Shaping a minibinder for a response regulatory domain

The surface this binder covers is one face of a helix and a neighbouring proline-rich stretch, with nonpolar side chains in the middle and charged ones around the rim. It belongs to a response regulatory domain-containing protein from Bacteria candidate phyla, and the sequence here may be just one domain of that protein.

Target: MSSISSRDDVFLGGVRVLVVDDSGPVRGLMTEILEQYGAAVTTVSSASEALEILAHERPDVLVSDLEMPDKDGYWLIGQIRGLPPWRGGATPAAALTGLTGPEERARILRAGFQYHIEKPVAPRKLAGIVAILAKAQSP

Starting binder, a helical design of 88 residues: MLERFKRFLKTPKDWEKFKEFLEEERKKFANSGKKEEEAMFSLAWFFFELVFESDELSEEEKKEILEELLEVKDFKEVLKLFRKYRAR

Predicted starting complex, target first:
Amino acid sequence: MSSISSRDDVFLGGVRVLVVDDSGPVRGLMTEILEQYGAAVTTVSSASEALEILAHERPDVLVSDLEMPDKDGYWLIGQIRGLPPWRGGATPAAALTGLTGPEERARILRAGFQYHIEKPVAPRKLAGIVAILAKAQSP
Amino acid sequence: MLERFKRFLKTPKDWEKFKEFLEEERKKFANSGKKEEEAMFSLAWFFFELVFESDELSEEEKKEILEELLEVKDFKEVLKLFRKYRAR
Repeated sequence: MSSISSRDDVFLGGVRVLVVDDSGPVRGLMTEILEQYGAAVTTVSSASEALEILAHERPDVLVSDLEMPDKDGYWLIGQIRGLPPWRGGATPAAALTGLTGPEERARILRAGFQYHIEKPVAPRKLAGIVAILAKAQSP
Repeated sequence: MLERFKRFLKTPKDWEKFKEFLEEERKKFANSGKKEEEAMFSLAWFFFELVFESDELSEEEKKEILEELLEVKDFKEVLKLFRKYRAR
């Protein structure tokens, strides 16, 4: 069962995900979805806290909201990509966004995110993107 | 938002049509700026997917769960209901 199929279940066992969003409901949502697929989820409410946690926990995947008060998701990814890879600078990352146009999507990619996830979050799409990102880090 | 799900709970015979309905409802929330309502919708969507696709729940159990979901008013209530049934 190695082939890709639209009906294959996603499994995230062993994947450590750091979720960054200032909204408690969004953090709760992300936790419930990703844990159902087997991921170990850490949530934080700010970009500054995310940067500290990334250094200590070295998550396999980052999922960060772009719109946060004070320091936003663009600030966060910029700080992360300034780090060397062995300090988390290459951590695979997806951005949580509202509906975006091509210019904002291009900005998201240039900032250092590999994917974006449009809100409201489609649950299976979220799990799938995290799975893709987790595989990109593992040699 | 969940009020429009009632129609499908009375005639839940076509899962593919229900998926299409969820995608259309998702588009209506796009760029709303209301993070809690968006999160509530996504969690309810996830809950519906797990219930409808379950091989372990009887049709009666599925209907009961979905009817309870119609009575919830906010994200906390959806989360509480989701966790109640996930623990089973």

Every structure and binding effect described here is computed, and nothing has been measured.

The binder's third helix lies across the target, from P25 and L29 to Y37 and P123. Its second helix meets target P120, and its fifth runs past target E32. Each variant is built on the working design, meaning the best one so far, which at first is the starting binder.

F75K is predicted to diminish binding sharply. The phenylalanine, in the fifth helix, rests against target P25, G28 and L29, and with lysine there the binder can no longer be placed with confidence. A charged tip is probably a poor substitute for a flat ring on this nonpolar patch.

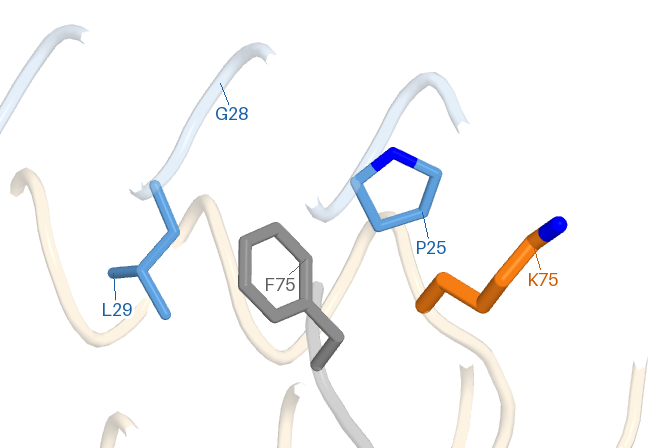
F75K beside target P25, G28 and L29, with the old side chain in gray, the new one in orange and target residues in blue. Dashes in these pictures mark polar contacts in a single prediction; the text follows the consensus of the predictions, so the two can differ.

With L79F, also in the fifth helix, predicted binding diminishes. Leucine leans on target E32, whereas phenylalanine finds no steady partner, and binder F75 loses touch with target G28 and L29. The rigid ring may unsettle its neighbour while offering the glutamate little.

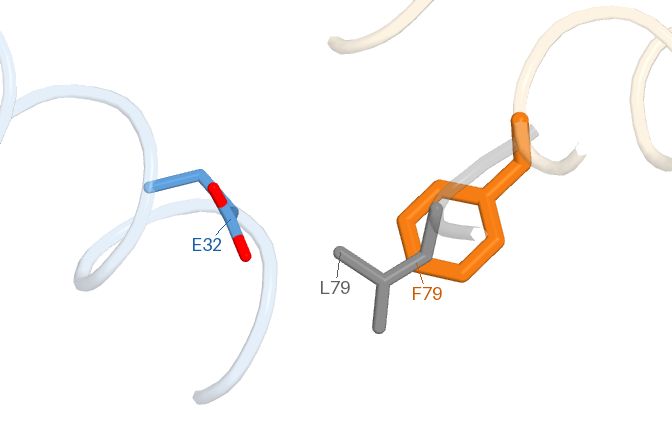
L79F next to target E32.

Together, K35R and S42Y are predicted to diminish binding greatly. Both lie in the third helix, where K35 forms salt bridges with target D21, D22 and D65, and S42 touches target L29 and hydrogen-bonds to the backbone of V121. The variant has no reliable bound arrangement. Tyrosine may be too large for the serine's space, but either mutation could be responsible.

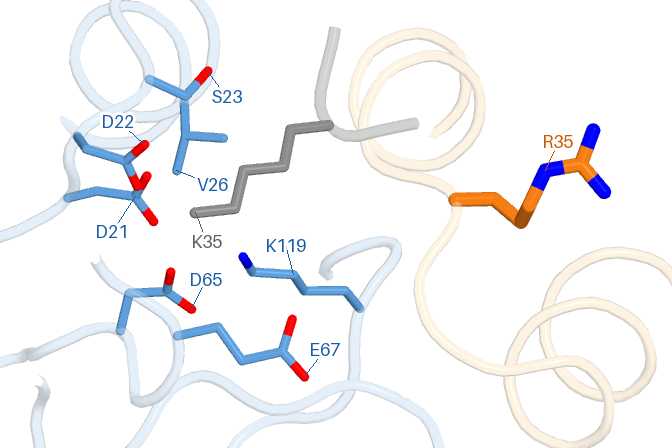
K35R, with the variant laid onto the earlier design's pose, near target D21, D22, D65 and K119.

L50E is expected to diminish binding by a wide margin. This third-helix leucine sits against target Q36, and replacing it leaves the binder's position uncertain. Even a polar residue like glutamine has a carbon stem, which may suit leucine better than a charge that prefers water.

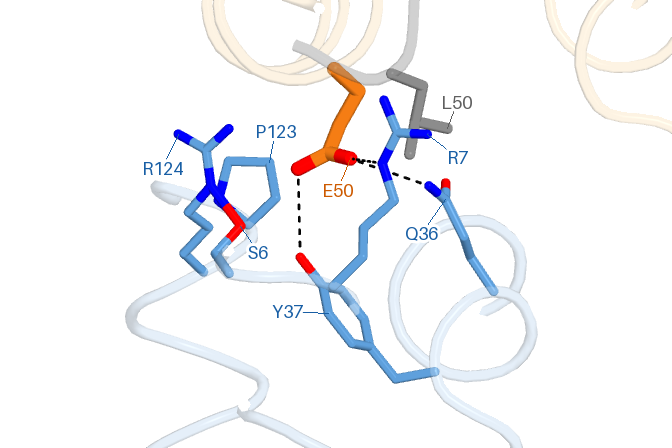
L50E among target residues including Q36, Y37 and R124.

Pairing L79V with R86S steeply diminishes predicted binding. Both original residues meet target E32, the leucine by direct contact and the arginine, in the binder's tail, through a salt bridge. No convincing complex emerges with the shorter side chains. Weakening two holds on one glutamate is a plausible cause, though their shares cannot be separated.

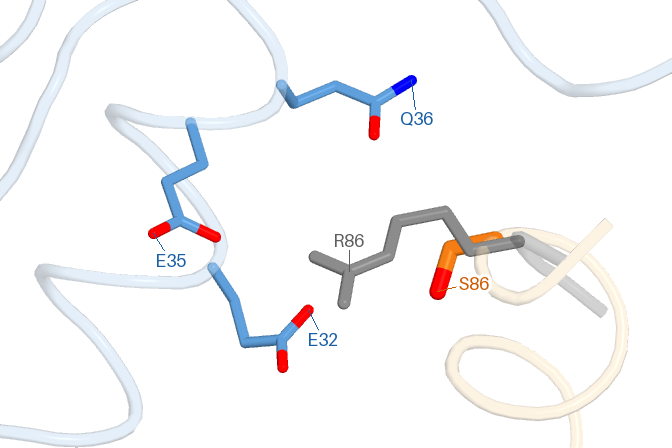
R86S with target E32, E35 and Q36.

E36K is predicted to diminish binding. This third-helix position touches target P25 both before and after the charge reversal, so the contacts do not explain the decline.

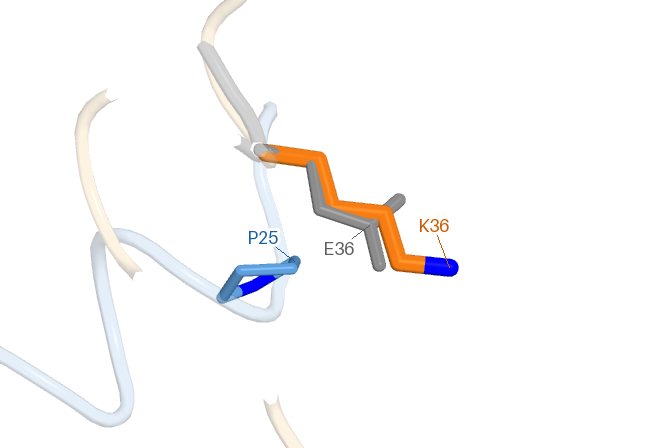
E36K beside target P25.

For A39R with L43H, the prediction is greatly diminished binding. In the third helix, A39 nestles against target P25, V26 and L29, and L43 also meets L29. The variant cannot be confidently seated, perhaps because it brings a long charged side chain and a polar ring into a snug nonpolar area.

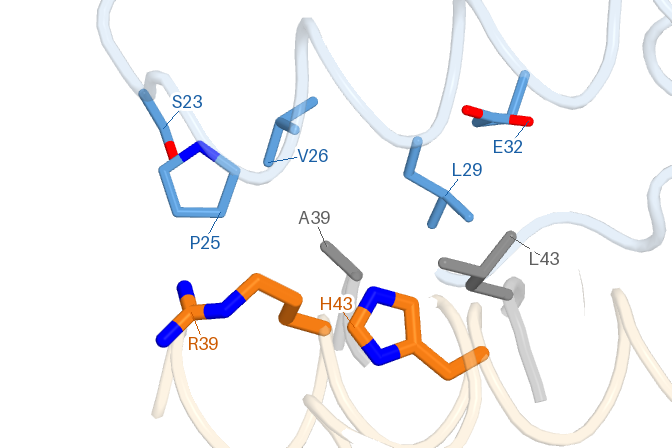
A39R and L43H facing target P25, V26, L29 and E32.

R26Y, in the second helix, diminishes modelled binding. Tyrosine lies against target P120 just as arginine does. Elsewhere, binder K35 gains contact with target V26 while binder S42 stops resting on target V121. These shifts suggest a small repositioning but give no clear cause.

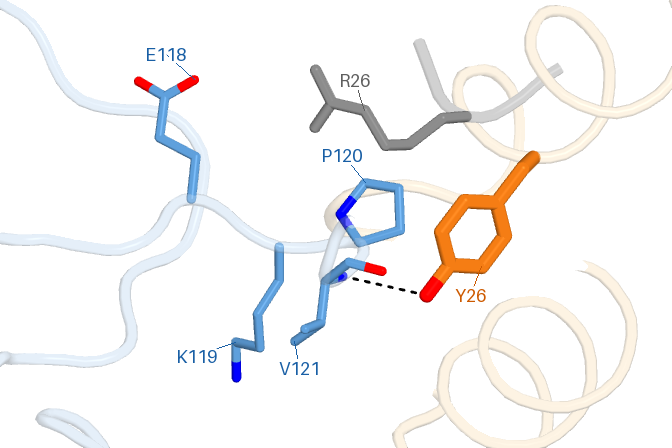
R26Y alongside target E118, K119, P120 and V121.

The combination of F5W and E38M is predicted to boost binding. Position 5, in the first helix, has no lasting target contact with either side chain. In the third helix, E38 touches target P120, and methionine extends that contact to K119. A flexible nonpolar chain may suit the proline ring and the lysine's carbon stem, although tryptophan could also help through the binder's own fold. Both mutations enter the working design.

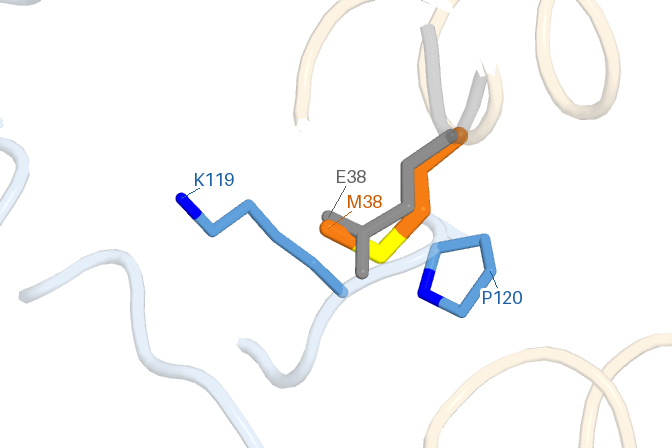
E38M with target K119 and P120.

R26H plus M38V is predicted to diminish binding severely. Histidine keeps the arginine's hydrogen bond to the backbone of target P120 but loses A122, and valine keeps target P120 but loses K119. Binder A30 and S42 also give up contacts with target L99 and V121, while binder Y85 picks up target M1. Both replacements are shorter, so lost reach is a possible reason.

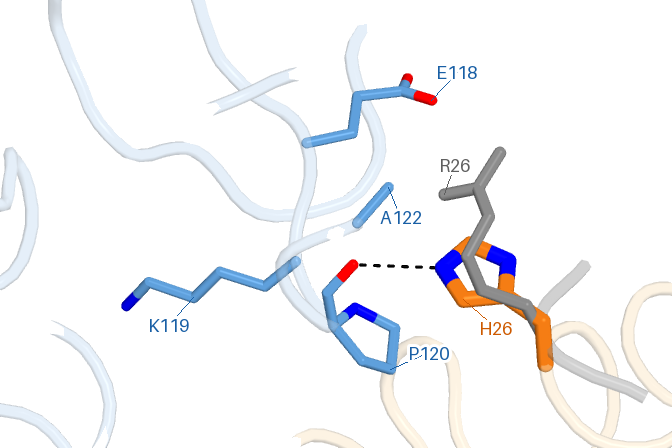
R26H near target E118, K119, P120 and A122.

When E36Q accompanies L50E, predicted binding diminishes sharply. The new glutamine still meets target P25, but glutamate at binder position 50 only grazes target Q36, where leucine sits firmly. Since L50E is costly on its own in the earlier variant, it is the likelier cause.

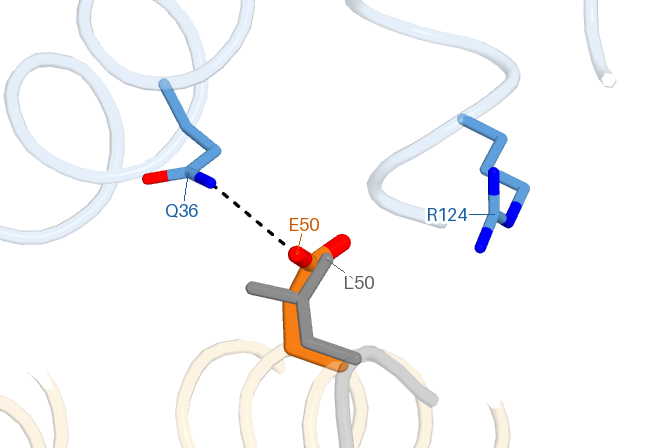
L50E with target Q36 and R124.

A39M is expected to diminish binding greatly. Methionine touches the same target residues as alanine, namely P25, V26 and L29. However, binder K35 loses its salt bridge to target D21 and its contact with S23, and binder A30 leaves target L99, while binder F46 gains target E32. The extra bulk may shift the helix, which suggests that this position needs a small side chain and that being nonpolar is not enough.

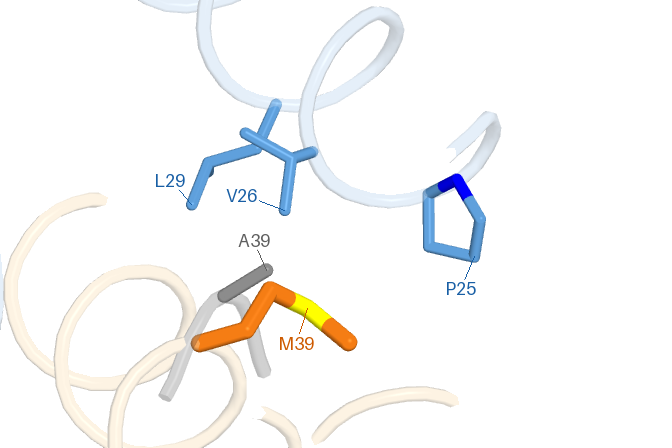
A39M against target P25, V26 and L29.

With L79R, the prediction is a boost in binding. Arginine retains the leucine's contact with target E32, adds a salt bridge to it and reaches G28. Binder L43 also comes to touch target E32, and binder R26 gains a hydrogen bond to the backbone of target E118. Unlike phenylalanine or valine, arginine offers both a long flexible stem and a positive tip, which probably suits this acidic spot. The working design now includes L79R.

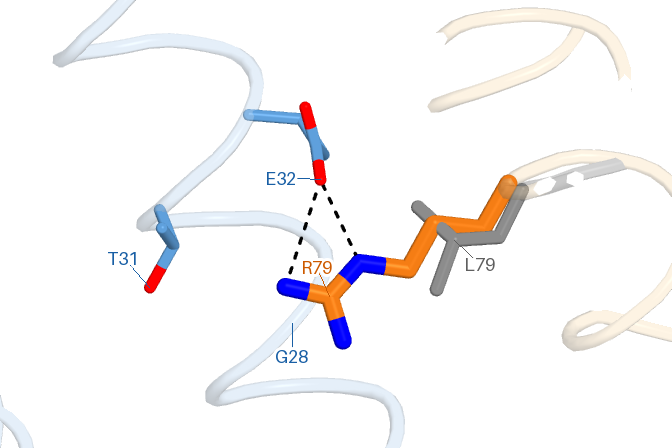
L79R beside target G28, T31 and E32.

A87S and R88Q leave predicted binding about the same. At the very end of the binder, position 87 loses a faint contact with target I4, and position 88 begins to brush target M1 and S2. Such glancing encounters seem to matter little, and neither mutation is kept.

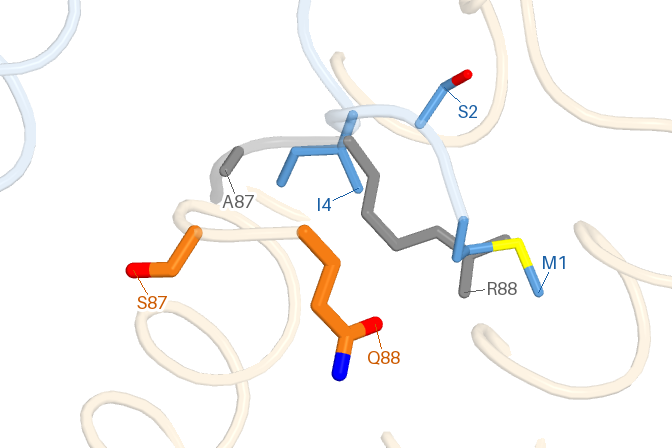
A87S and R88Q near target M1, S2 and I4.

Combining F46M with E56M is predicted to diminish binding steeply. F46, in the third helix, fits among target I33, Q36, Y37 and P123, whereas the loop residue E56 hardly reaches target S2. The variant has no dependable placement. Loss of the well-surrounded ring is the more natural explanation, but no variant tests it alone.

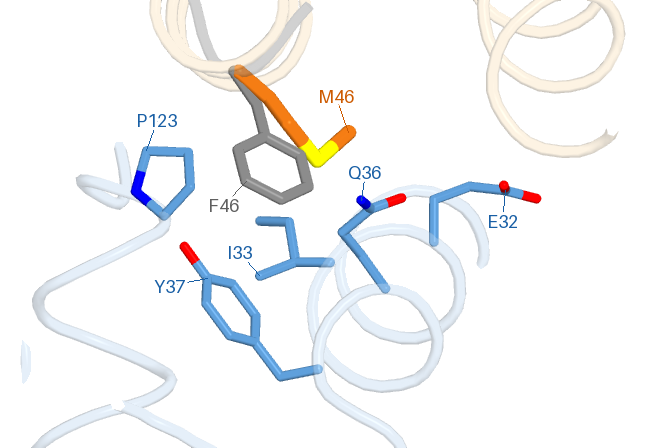
F46M among target E32, I33, Q36, Y37 and P123.

S42T is predicted to boost binding. Threonine keeps the serine's contact with target L29 and trades V121, including the backbone hydrogen bond, for P123. Binder R26 now bonds to the backbone of target V121 instead of E118. Binder A30 moves from target L99 to P120, binder F82 gains target Q36, and binder K35 loses its bridge to target D21. One added methyl group may fill the space between leucine and proline without the bulk of a tyrosine. This mutation joins the working design.

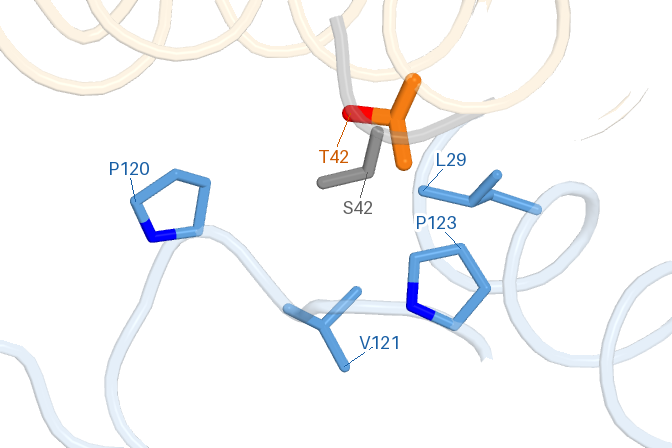
S42T with target L29, P120, V121 and P123.

D74N makes no appreciable difference to predicted binding. Neither side chain at this loop position keeps contact with the target, and the working design retains aspartate.

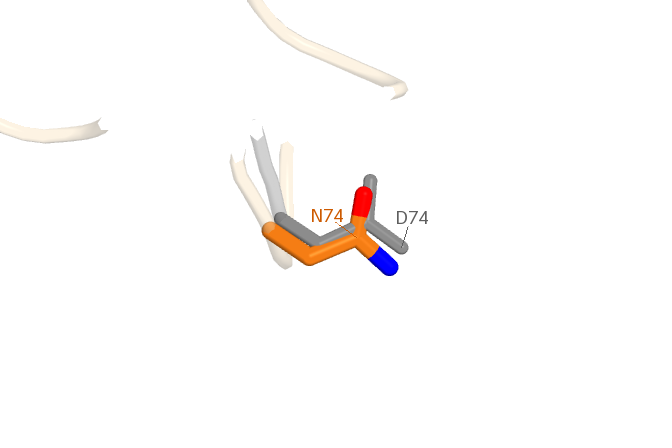
D74N, with no target residue close enough to draw.

After L70A, modelled binding is essentially unchanged. This fourth-helix position does not engage the target as either leucine or alanine, and the mutation is not carried forward.

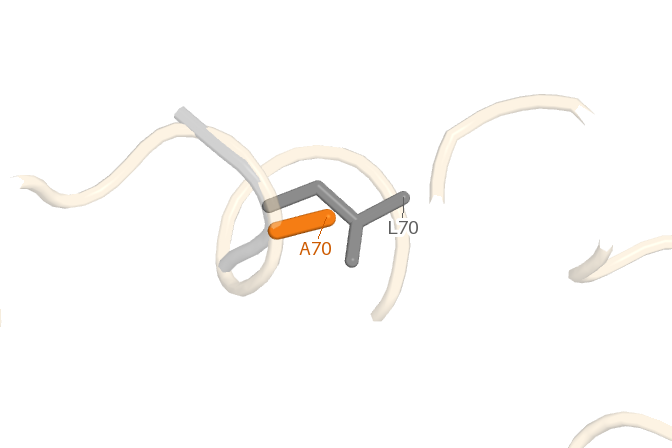
L70A, with no target residue near enough to be shown.

The best design overall carries F5W, E38M, S42T and L79R, and it is predicted to bind far better than the starting binder, with a confidently modelled interface.

Final binder: MLERWKRFLKTPKDWEKFKEFLEEERKKFANSGKKEEMAMFTLAWFFFELVFESDELSEEEKKEILEELLEVKDFKEVRKLFRKYRAR

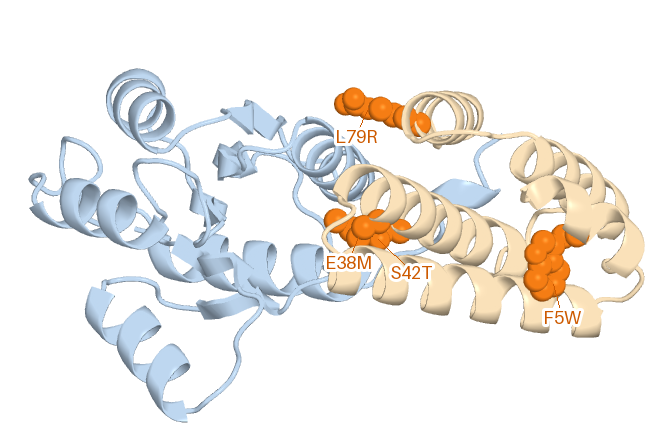
The whole final complex, with the target in pale blue, the binder in pale orange and side chains that differ from the start as orange spheres.

Against this target, the predictions favor a closely fitted, mostly nonpolar centre. On the binder, that means phenylalanine at 75 over target P25, G28 and L29, a small alanine at 39, threonine at 42 between target L29 and P123, and leucine at 50 against target Q36. Binder L43, the aromatic F46 and the flexible M38 also appear to belong, although the evidence for each comes from paired mutations, and M38 shares its gain with W5.

At the rim, the predictions favor positive side chains facing the target's acids. Binder R79, R83 and R86 all form salt bridges with target E32, and binder K35 pairs with target D22. Arginine is also preferred at binder position 26, where it hydrogen-bonds to the backbone of target P120 and V121. The changes to avoid are lysine at binder position 75 or 36, glutamate at 50, bulk at 39, and rings at 26 or 79. The mutations tried at 70, 74, 87 and 88, away from the main interface, barely move predicted binding.